The target is Stage V sporulation protein S, from the Terrabacteria group.

Target sequence: METLRVSGKSRPNAVAGAIAALLRTQGEVEVQAIGPAAVNQAVKAIAIARGYIVPDQLDLQTQPAFVKLDLEEEERTAVRFTIASYKTQ

Starting nanobody, numbered sequentially along the chain: QLQLQESGPGLVKPSETLSLTCTVSGGSISSSEYLWGWIRQPPGKGLEWIGHILAGEFIKYNPSLENRVTISVDTSKNQFSLKLSSVTAADTAVYYCARALFMKGGPVAIQVRGQGTLVTVSS

Modelled complex:
């Protein structure tokens, strides 16, 4: 499963495009966000991605969870969004 | 028509940094559905994936190279770049920039690549 790490400076439309591309091809993607600004951009991107996948007869579901990441010799708590697509009828 | 062109020095001294730029025309490196990446082919060997950028933002590297490689993006010039530090003769190769896609089930397929540029690491 591909993992996208989002920052507070990430553009929601670009992140949404990456989510949509991976959902079309892999059926799933993980998004990780550290801190409130990154979480905001991740949630916006997930919302936008839903619009991008409508023409593919797809929608998505996500399960946010806390996860601990080892970054540059430091453990940090992030929110992980596990995202999976499903066909709409 | 989408075109990719590699540019940069063809000769690099050992221990120095190899630096290449890919200029993209006929498309945008900010396109959200594509991978933009660097591959290389050492003499007499197969293609080796160096790293890529997804949607102009998400960068991944080949784990065997990740501590020496930096890929960067300049969206204003529609360019992306490769820097490979601490080079040795083993880094002599033809370097290509490419646009690719994820295939269903996970593989990456190269759709378009540049003509390639030979970089020789030599004293």
């Amino acid at each position: 499963m591909e993992t996208l790490r989002v920052s507070g400076k990430s553009r929601p439309n670009a992140v949404a495009g990456a989510i949509a591309a991976l959902l079309r091809t892999q059926g799933e993607v993980e998004v990780q966000a550290i801190g409130p600004a990154a979480v905001n951009q991740a949630v916006k991107a997930i919302a936008i991605a839903r619009g991008y996948i409508v023409p593919d007869q797809l929608d998505l579901q996500t399960q946010p969870a806390f996860v601990k990441l080892d970054l540059e010799e430091e453990e940090r708590t992030a929110v992980r969004f596990t995202i999976a697509s499903y066909k709409t009828q | 028509q989408l075109q990719l062109q590699e540019s940069g020095p063809g000769l690099v001294k050992p221990s120095e940094t190899l630096s290449l730029t890919c200029t993209v025309s006929g498309g945008s490196i900010s396109s959200s559905e594509y991978l933009w990446g660097w591959i290389r082919q050492p003499p007499g060997k197969g293609l080796e994936w160096i790293g890529h950028i997804l949607a102009g933002e998400f960068i991944k590297y080949n784990p065997s190279l990740e501590n020496r490689v930096t890929i960067s993006v300049d969206t204003s010039k529609n360019q992306f770049s490769l820097k490979l530090s601490s080079v040795t003769a083993a880094d002599t190769a033809v370097y290509y920039c490419a646009r690719a896609l994820f295939m269903k089930g996970g593989p990456v397929a190269i759709q378009v690549r540049g003509q390639g540029t030979l970089v020789t690491v030599s004293s």

All structures here are predictions, and each outcome is computed from the modelled interface rather than measured.

## Design 1: E33D, F102S, G105R, G106S

The binder mutations E33D in CDR1 and F102S, G105R and G106S in CDR3 are together predicted to destabilize the complex. Binder F102 originally rests against target E2, L22 and T25, while the other three residues only graze the target. The variant cannot be placed reliably. Losing the aromatic ring is a plausible cause, though the four mutations are not separated. The starting sequence remains the working design.

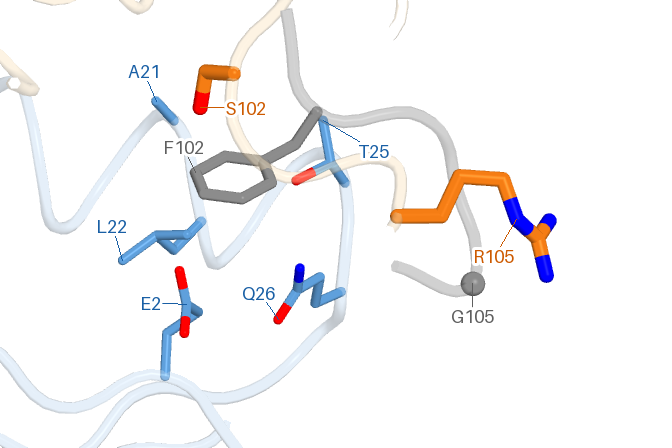
F102S and G105R are shown with old side chains in gray, new ones in orange, and target E2, A21, L22, T25 and Q26 in blue. The close-ups each come from a single predicted structure, whose polar contacts are dashed; the description keeps to bonds found in a majority of the models.

## Design 2: I29V, S30E

Pairing I29V with S30E in CDR1 is computed to be favorable, and this becomes the working design. One mutation trims a hydrophobic side chain and the other adds a negative charge. Neither position holds a consistent target contact before or after, so their contacts do not explain the gain.

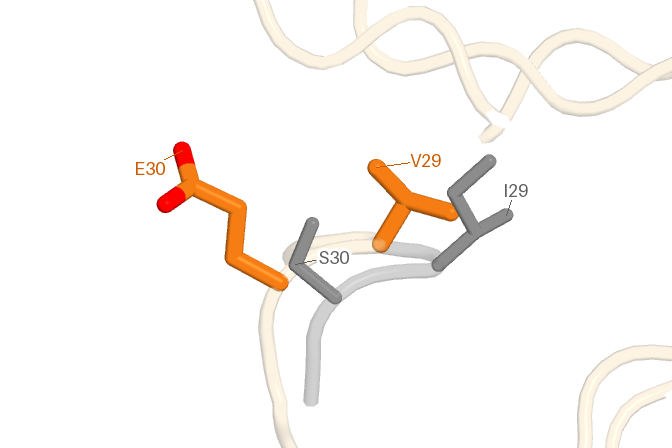
I29V and S30E are shown with no target residue near enough to draw.

## Design 3: E57S

E57S in CDR2 is predicted to destabilize the complex strongly and is dropped. The binder's glutamate lies against target S10 and hydrogen-bonds to it, whereas the serine variant has no dependable binding geometry. Serine can also form hydrogen bonds, but it is probably too short to make this one.

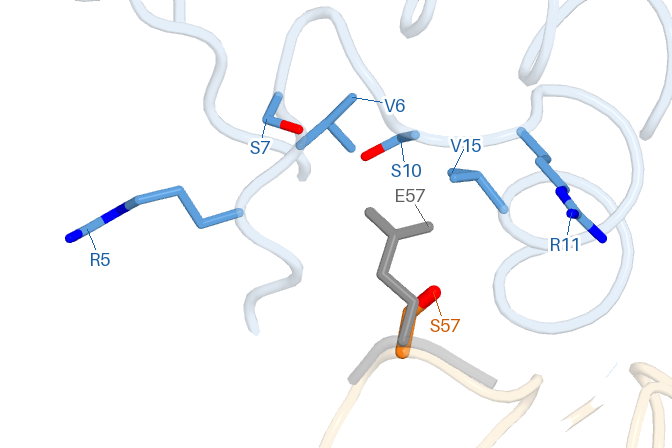
E57S is shown near target S7, S10 and R11.

## Design 4: F102Y

F102Y in CDR3 is computed to be roughly neutral, so the working design stays as it is. Tyrosine keeps the ring's contacts with target L22 and T25 and also reaches target E2. Elsewhere, a salt bridge that the working design makes between binder E33 and target R24 disappears. The gain and loss may offset each other.

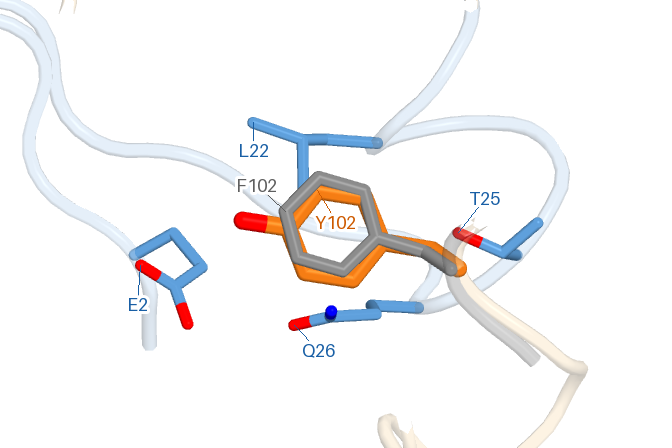
F102Y is shown beside target E2, L22, T25 and Q26.

## Design 5: E33R

Reversing a CDR1 charge with E33R is computed to be unfavorable, and the glutamate is retained. Binder E33 forms a salt bridge with target R24, while arginine puts a second positive charge near that residue. Trading attraction for repulsion likely accounts for the penalty.

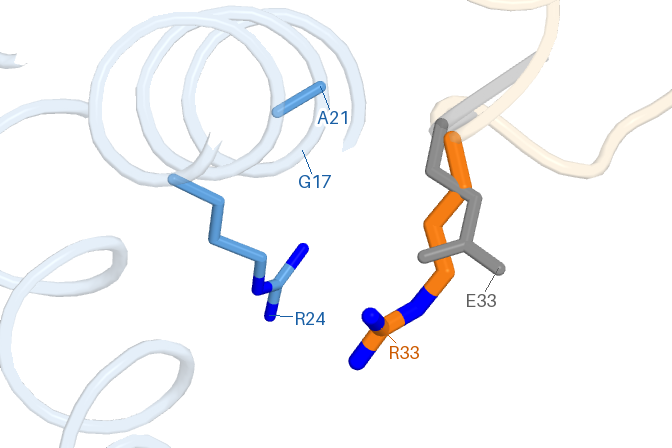
E33R is shown with target G17, A21 and R24.

## Design 6: L54I

L54I in CDR2 is predicted to destabilize the complex severely and is not kept. Binder L54 sits against A18 on the target helix, and with isoleucine the binder's placement becomes uncertain. The two side chains are equal in size, but isoleucine branches closer to the backbone. This suggests that shape matters here as well as hydrophobicity.

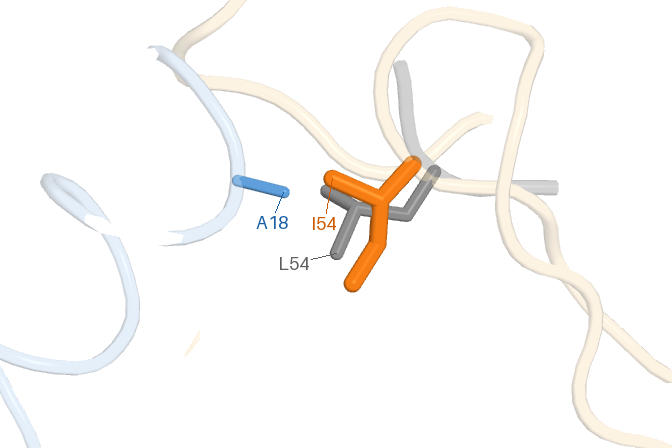
L54I is shown next to target A18.

## Design 7: K60Y

The CDR2 mutation K60Y is computed to be highly unfavorable, so lysine stays. Binder K60 makes a salt bridge with target E2, and the variant yields no trustworthy model of the complex. A neutral, rigid tyrosine cannot reproduce that charge pairing, which probably explains the loss.

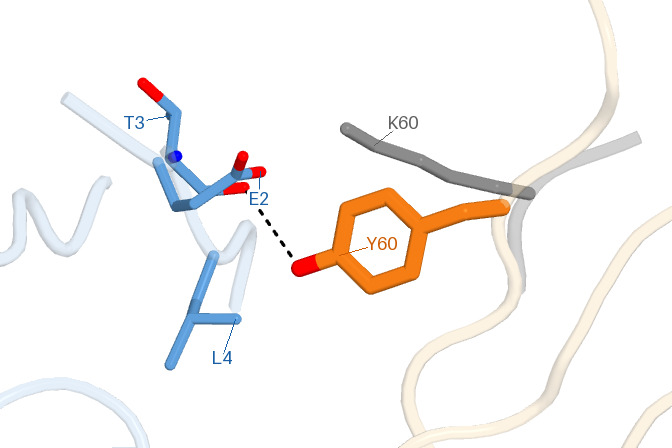
K60Y is shown alongside target E2, T3 and L4.

## Design 8: I59T, F102Y, M103L, I110V

Combining I59T in CDR2 with F102Y, M103L and I110V in CDR3 is predicted to stabilize the complex, and all four enter the working design. Their own contacts hardly change. Binder position 102 still covers target L22 and T25, position 103 still brushes target T25, and positions 59 and 110 have no lasting contact.

Elsewhere, binder F58 gains a contact with target R5, and binder E33 loses its salt bridge to target R24. A small shift in how the loops sit may be responsible, but no single mutation can take the credit.

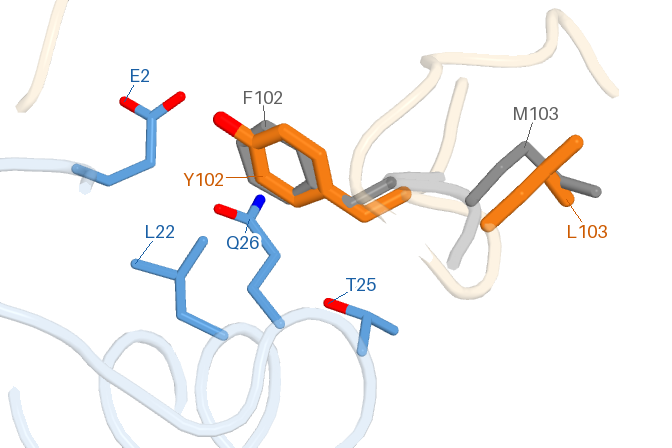
F102Y and M103L are shown with target E2, L22, T25 and Q26.

## Design 9: S32Y

S32Y in CDR1 is computed to be favorable and joins the working design. The binder's serine touches target A14 and G17. Tyrosine keeps both contacts, extends to target N13 and hydrogen-bonds to target R11. The small alanine and glycine likely leave room for a ring to lie along the helix, with its hydroxyl available to a polar partner.

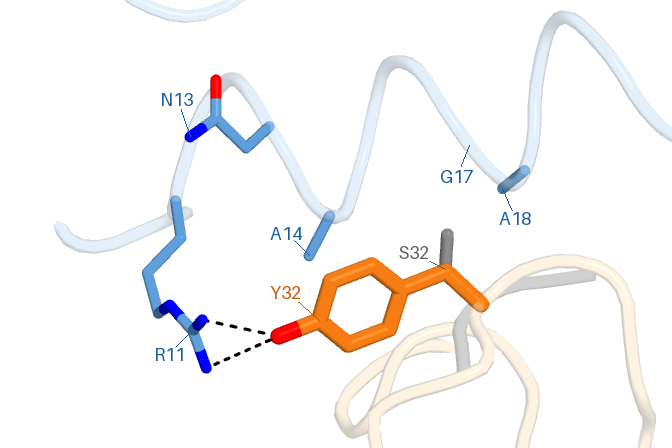
S32Y is shown against target R11, N13, A14, G17 and A18.

## Design 10: F58V, G106N

Together, F58V in CDR2 and G106N in CDR3 are predicted to destabilize the complex greatly, and neither is kept. Binder F58 spans L4, R5 and V6 on a target strand and V15 and A18 on the helix, while binder G106 only skims target T25 and Q26. No reliable arrangement emerges for the variant. Valine is probably too small to bridge strand and helix, although replacing the flexible glycine may also contribute.

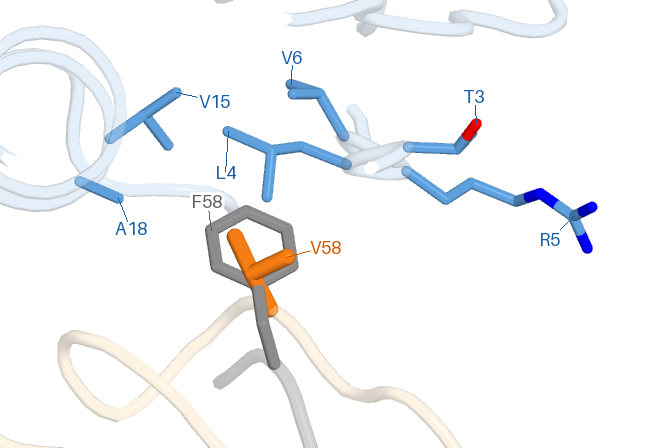
F58V is shown among target L4, R5, V6, V15 and A18.

## Design 11: E33I, Y102N

E33I with Y102N is computed to be very unfavorable, leaving the working design unchanged. Binder E33 at this stage makes only glancing contact with target G17 and A21, whereas binder Y102 leans on target L22 and T25. The variant's position on the target is unresolved. Replacing the ring with a small polar amide seems the likelier cause, but the pair does not isolate it.

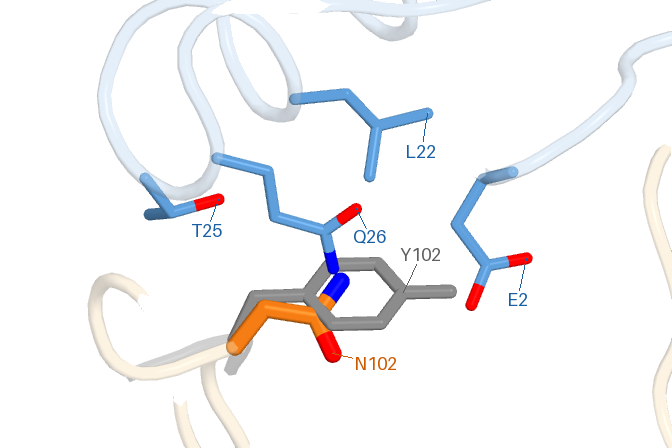
Y102N is shown near target E2, L22, T25 and Q26.

## Design 12: Y32S, E33R, L54F, P107G

The set Y32S, E33R, L54F and P107G is predicted to destabilize the complex sharply and is discarded. Serine at binder position 32 keeps only target G17, giving up target N13, A14 and the hydrogen bond to R11. Binder F54 reaches target L22 as well as A18, but neighboring binder A55 loses target A14. Binder position 33 loses its faint contacts, and position 107 has no steady contact either way. Undoing the favorable S32Y plausibly explains part of the loss.

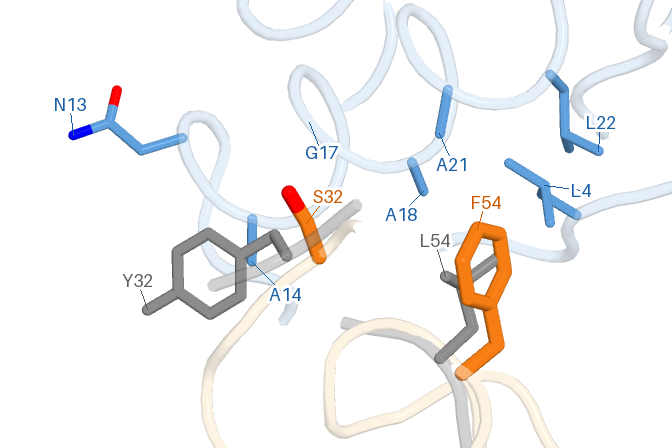
Y32S and L54F are shown with target N13, A14, G17, A18 and L22.

## Design 13: Y32W, Y102K

Introducing Y32W and Y102K is computed to be strongly unfavorable, so both tyrosines stay. Tryptophan leaves target R11, N13 and A14 and lies farther along the helix, against target G17, A20, A21, R24 and Y52. Lysine gives up the ring's packing against target L22 and T25 for a salt bridge to target E2 and backbone hydrogen bonds with T25 and Q26.

Binder E33 regains its salt bridge to target R24, and binder L54 and A55 pick up target L22 and A18, respectively. Two interactions of the working design disappear: a salt bridge from binder E30 to target R11, and a backbone hydrogen bond from binder G105 to target T25. The new contacts apparently do not compensate for those lost.

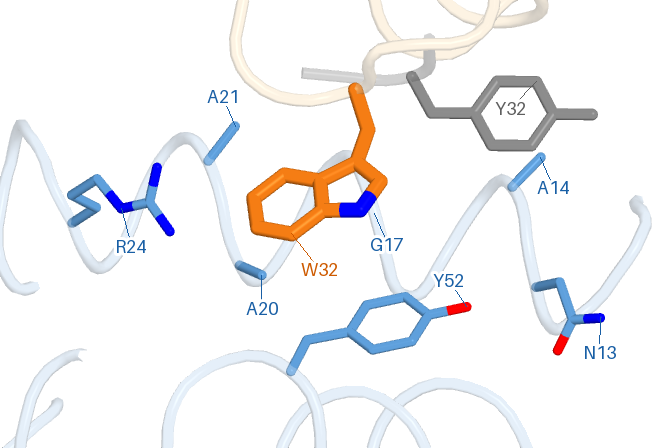
Y32W is shown with target N13, A14, G17, A20, A21, R24 and Y52.

## Design 14: E57S, L103F

E57S combined with L103F is predicted to destabilize the complex heavily, and both are dropped. Before the change, binder E57 hydrogen-bonds to target S10 and binder L103 just grazes target T25. Afterward, the binder cannot be positioned with confidence. E57S alone carries a large penalty in design 3, so this result says little about L103F.

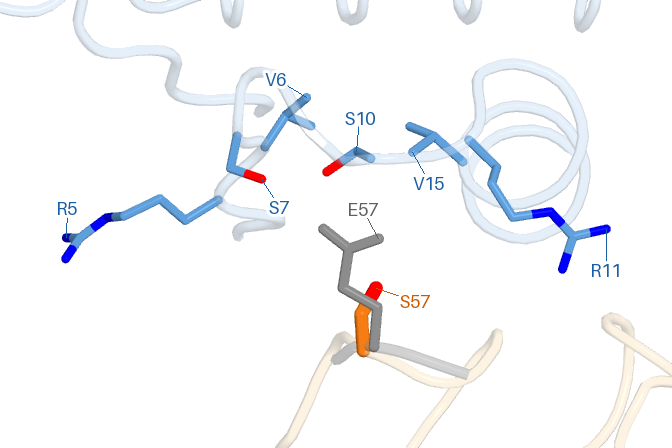
E57S is shown beside target S7, S10 and R11.

## Design 15: K104H

In CDR3, K104H is computed to be unfavorable and is not adopted. The binder's lysine lightly touches target T25, and histidine makes similarly marginal contact with target R24 and T25. These contacts do not explain the loss.

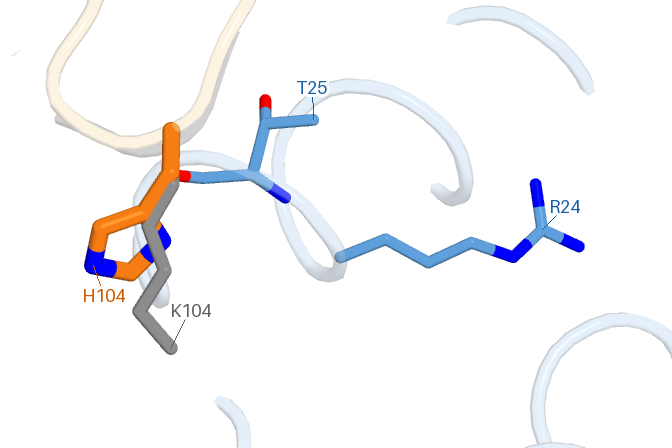
K104H is shown near target R24 and T25.

## Design 16: F58L, Y102N

F58L and Y102N are jointly predicted to destabilize the complex severely, and the working design stands. The pair removes the binder ring that spans target L4, R5, V6, V15 and A18, along with the one covering target L22 and T25. The variant has no credible binding mode. Leucine stays hydrophobic but lacks a broad, flat face, and asparagine is small and polar, so either could contribute.

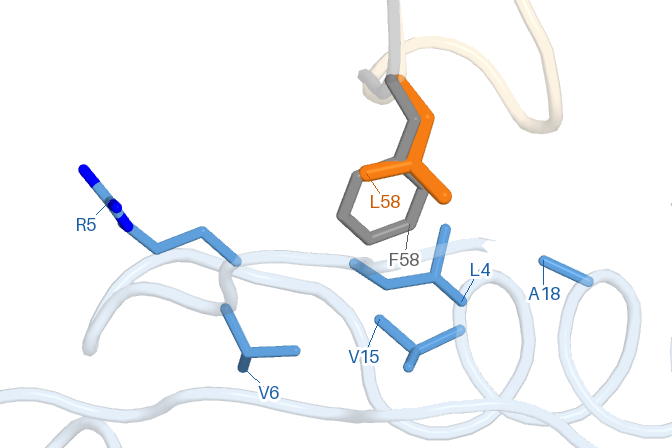
F58L is shown with the variant overlaid on the earlier design's pose, beside target L4, R5, V6, V15 and A18.

## Design 17: K104N

K104N is computed to be unfavorable, so lysine is retained. Like histidine, asparagine brushes target R24 and T25, where lysine brushes only T25. Both replacements are shorter and largely uncharged, so length or charge may matter, but the contacts reveal no mechanism.

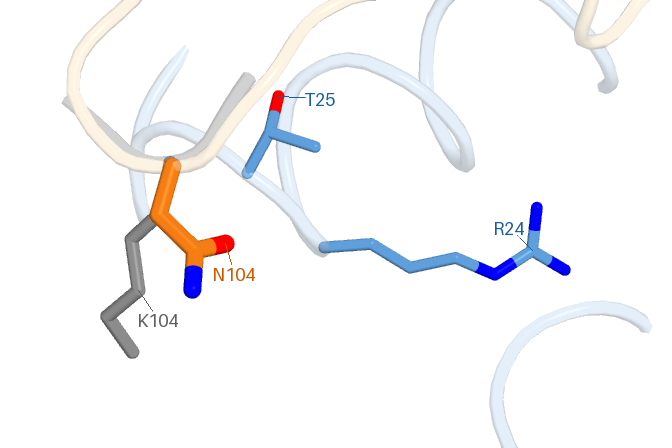
K104N is shown next to target R24 and T25.

## The resulting design

Design 9 is the best overall and is computed to be far more favorable than the start. It carries I29V, S30E, S32Y, I59T, F102Y, M103L and I110V.

Final sequence: QLQLQESGPGLVKPSETLSLTCTVSGGSVESYEYLWGWIRQPPGKGLEWIGHILAGEFTKYNPSLENRVTISVDTSKNQFSLKLSSVTAADTAVYYCARALYLKGGPVAVQVRGQGTLVTVSS

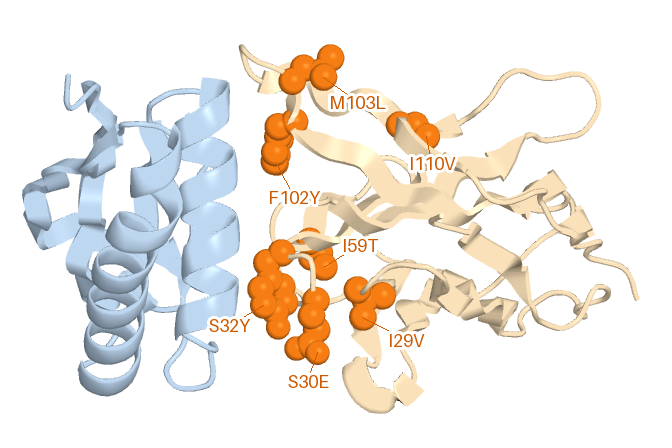
The whole final complex is shown with the target in pale blue, the binder in pale orange and the side chains that differ from the start as orange spheres.

## What this target wants

The predictions favor a binder that covers the target's helix and neighboring strand with aromatic and aliphatic side chains, supported by polar contacts. In CDR2, they favor leucine at 54 against target A18, glutamate at 57 reaching target S10, and lysine at 60 paired with target E2. Single mutations support each of these choices. Binder A55 adds contact with target A14, and binder F58 spans strand and helix, although its replacements are tested only alongside other mutations.

In CDR1, the predictions favor tyrosine at 32, lying over target N13, A14 and G17 and hydrogen-bonding to target R11, which also pairs with binder E30 in the final model. In CDR3, they favor phenylalanine or tyrosine at 102 against target L22 and T25, and lysine at 104 despite its scant contact. Binder G105 supplies a backbone hydrogen bond to target T25.

The predictions argue against isoleucine at binder position 54, shortening 57, replacing the lysines at 60 or 104, and placing a positive charge at 33 near target R24. Every combination that removes the ring at binder position 58 or 102 is also computed to be unfavorable, even when new contacts form.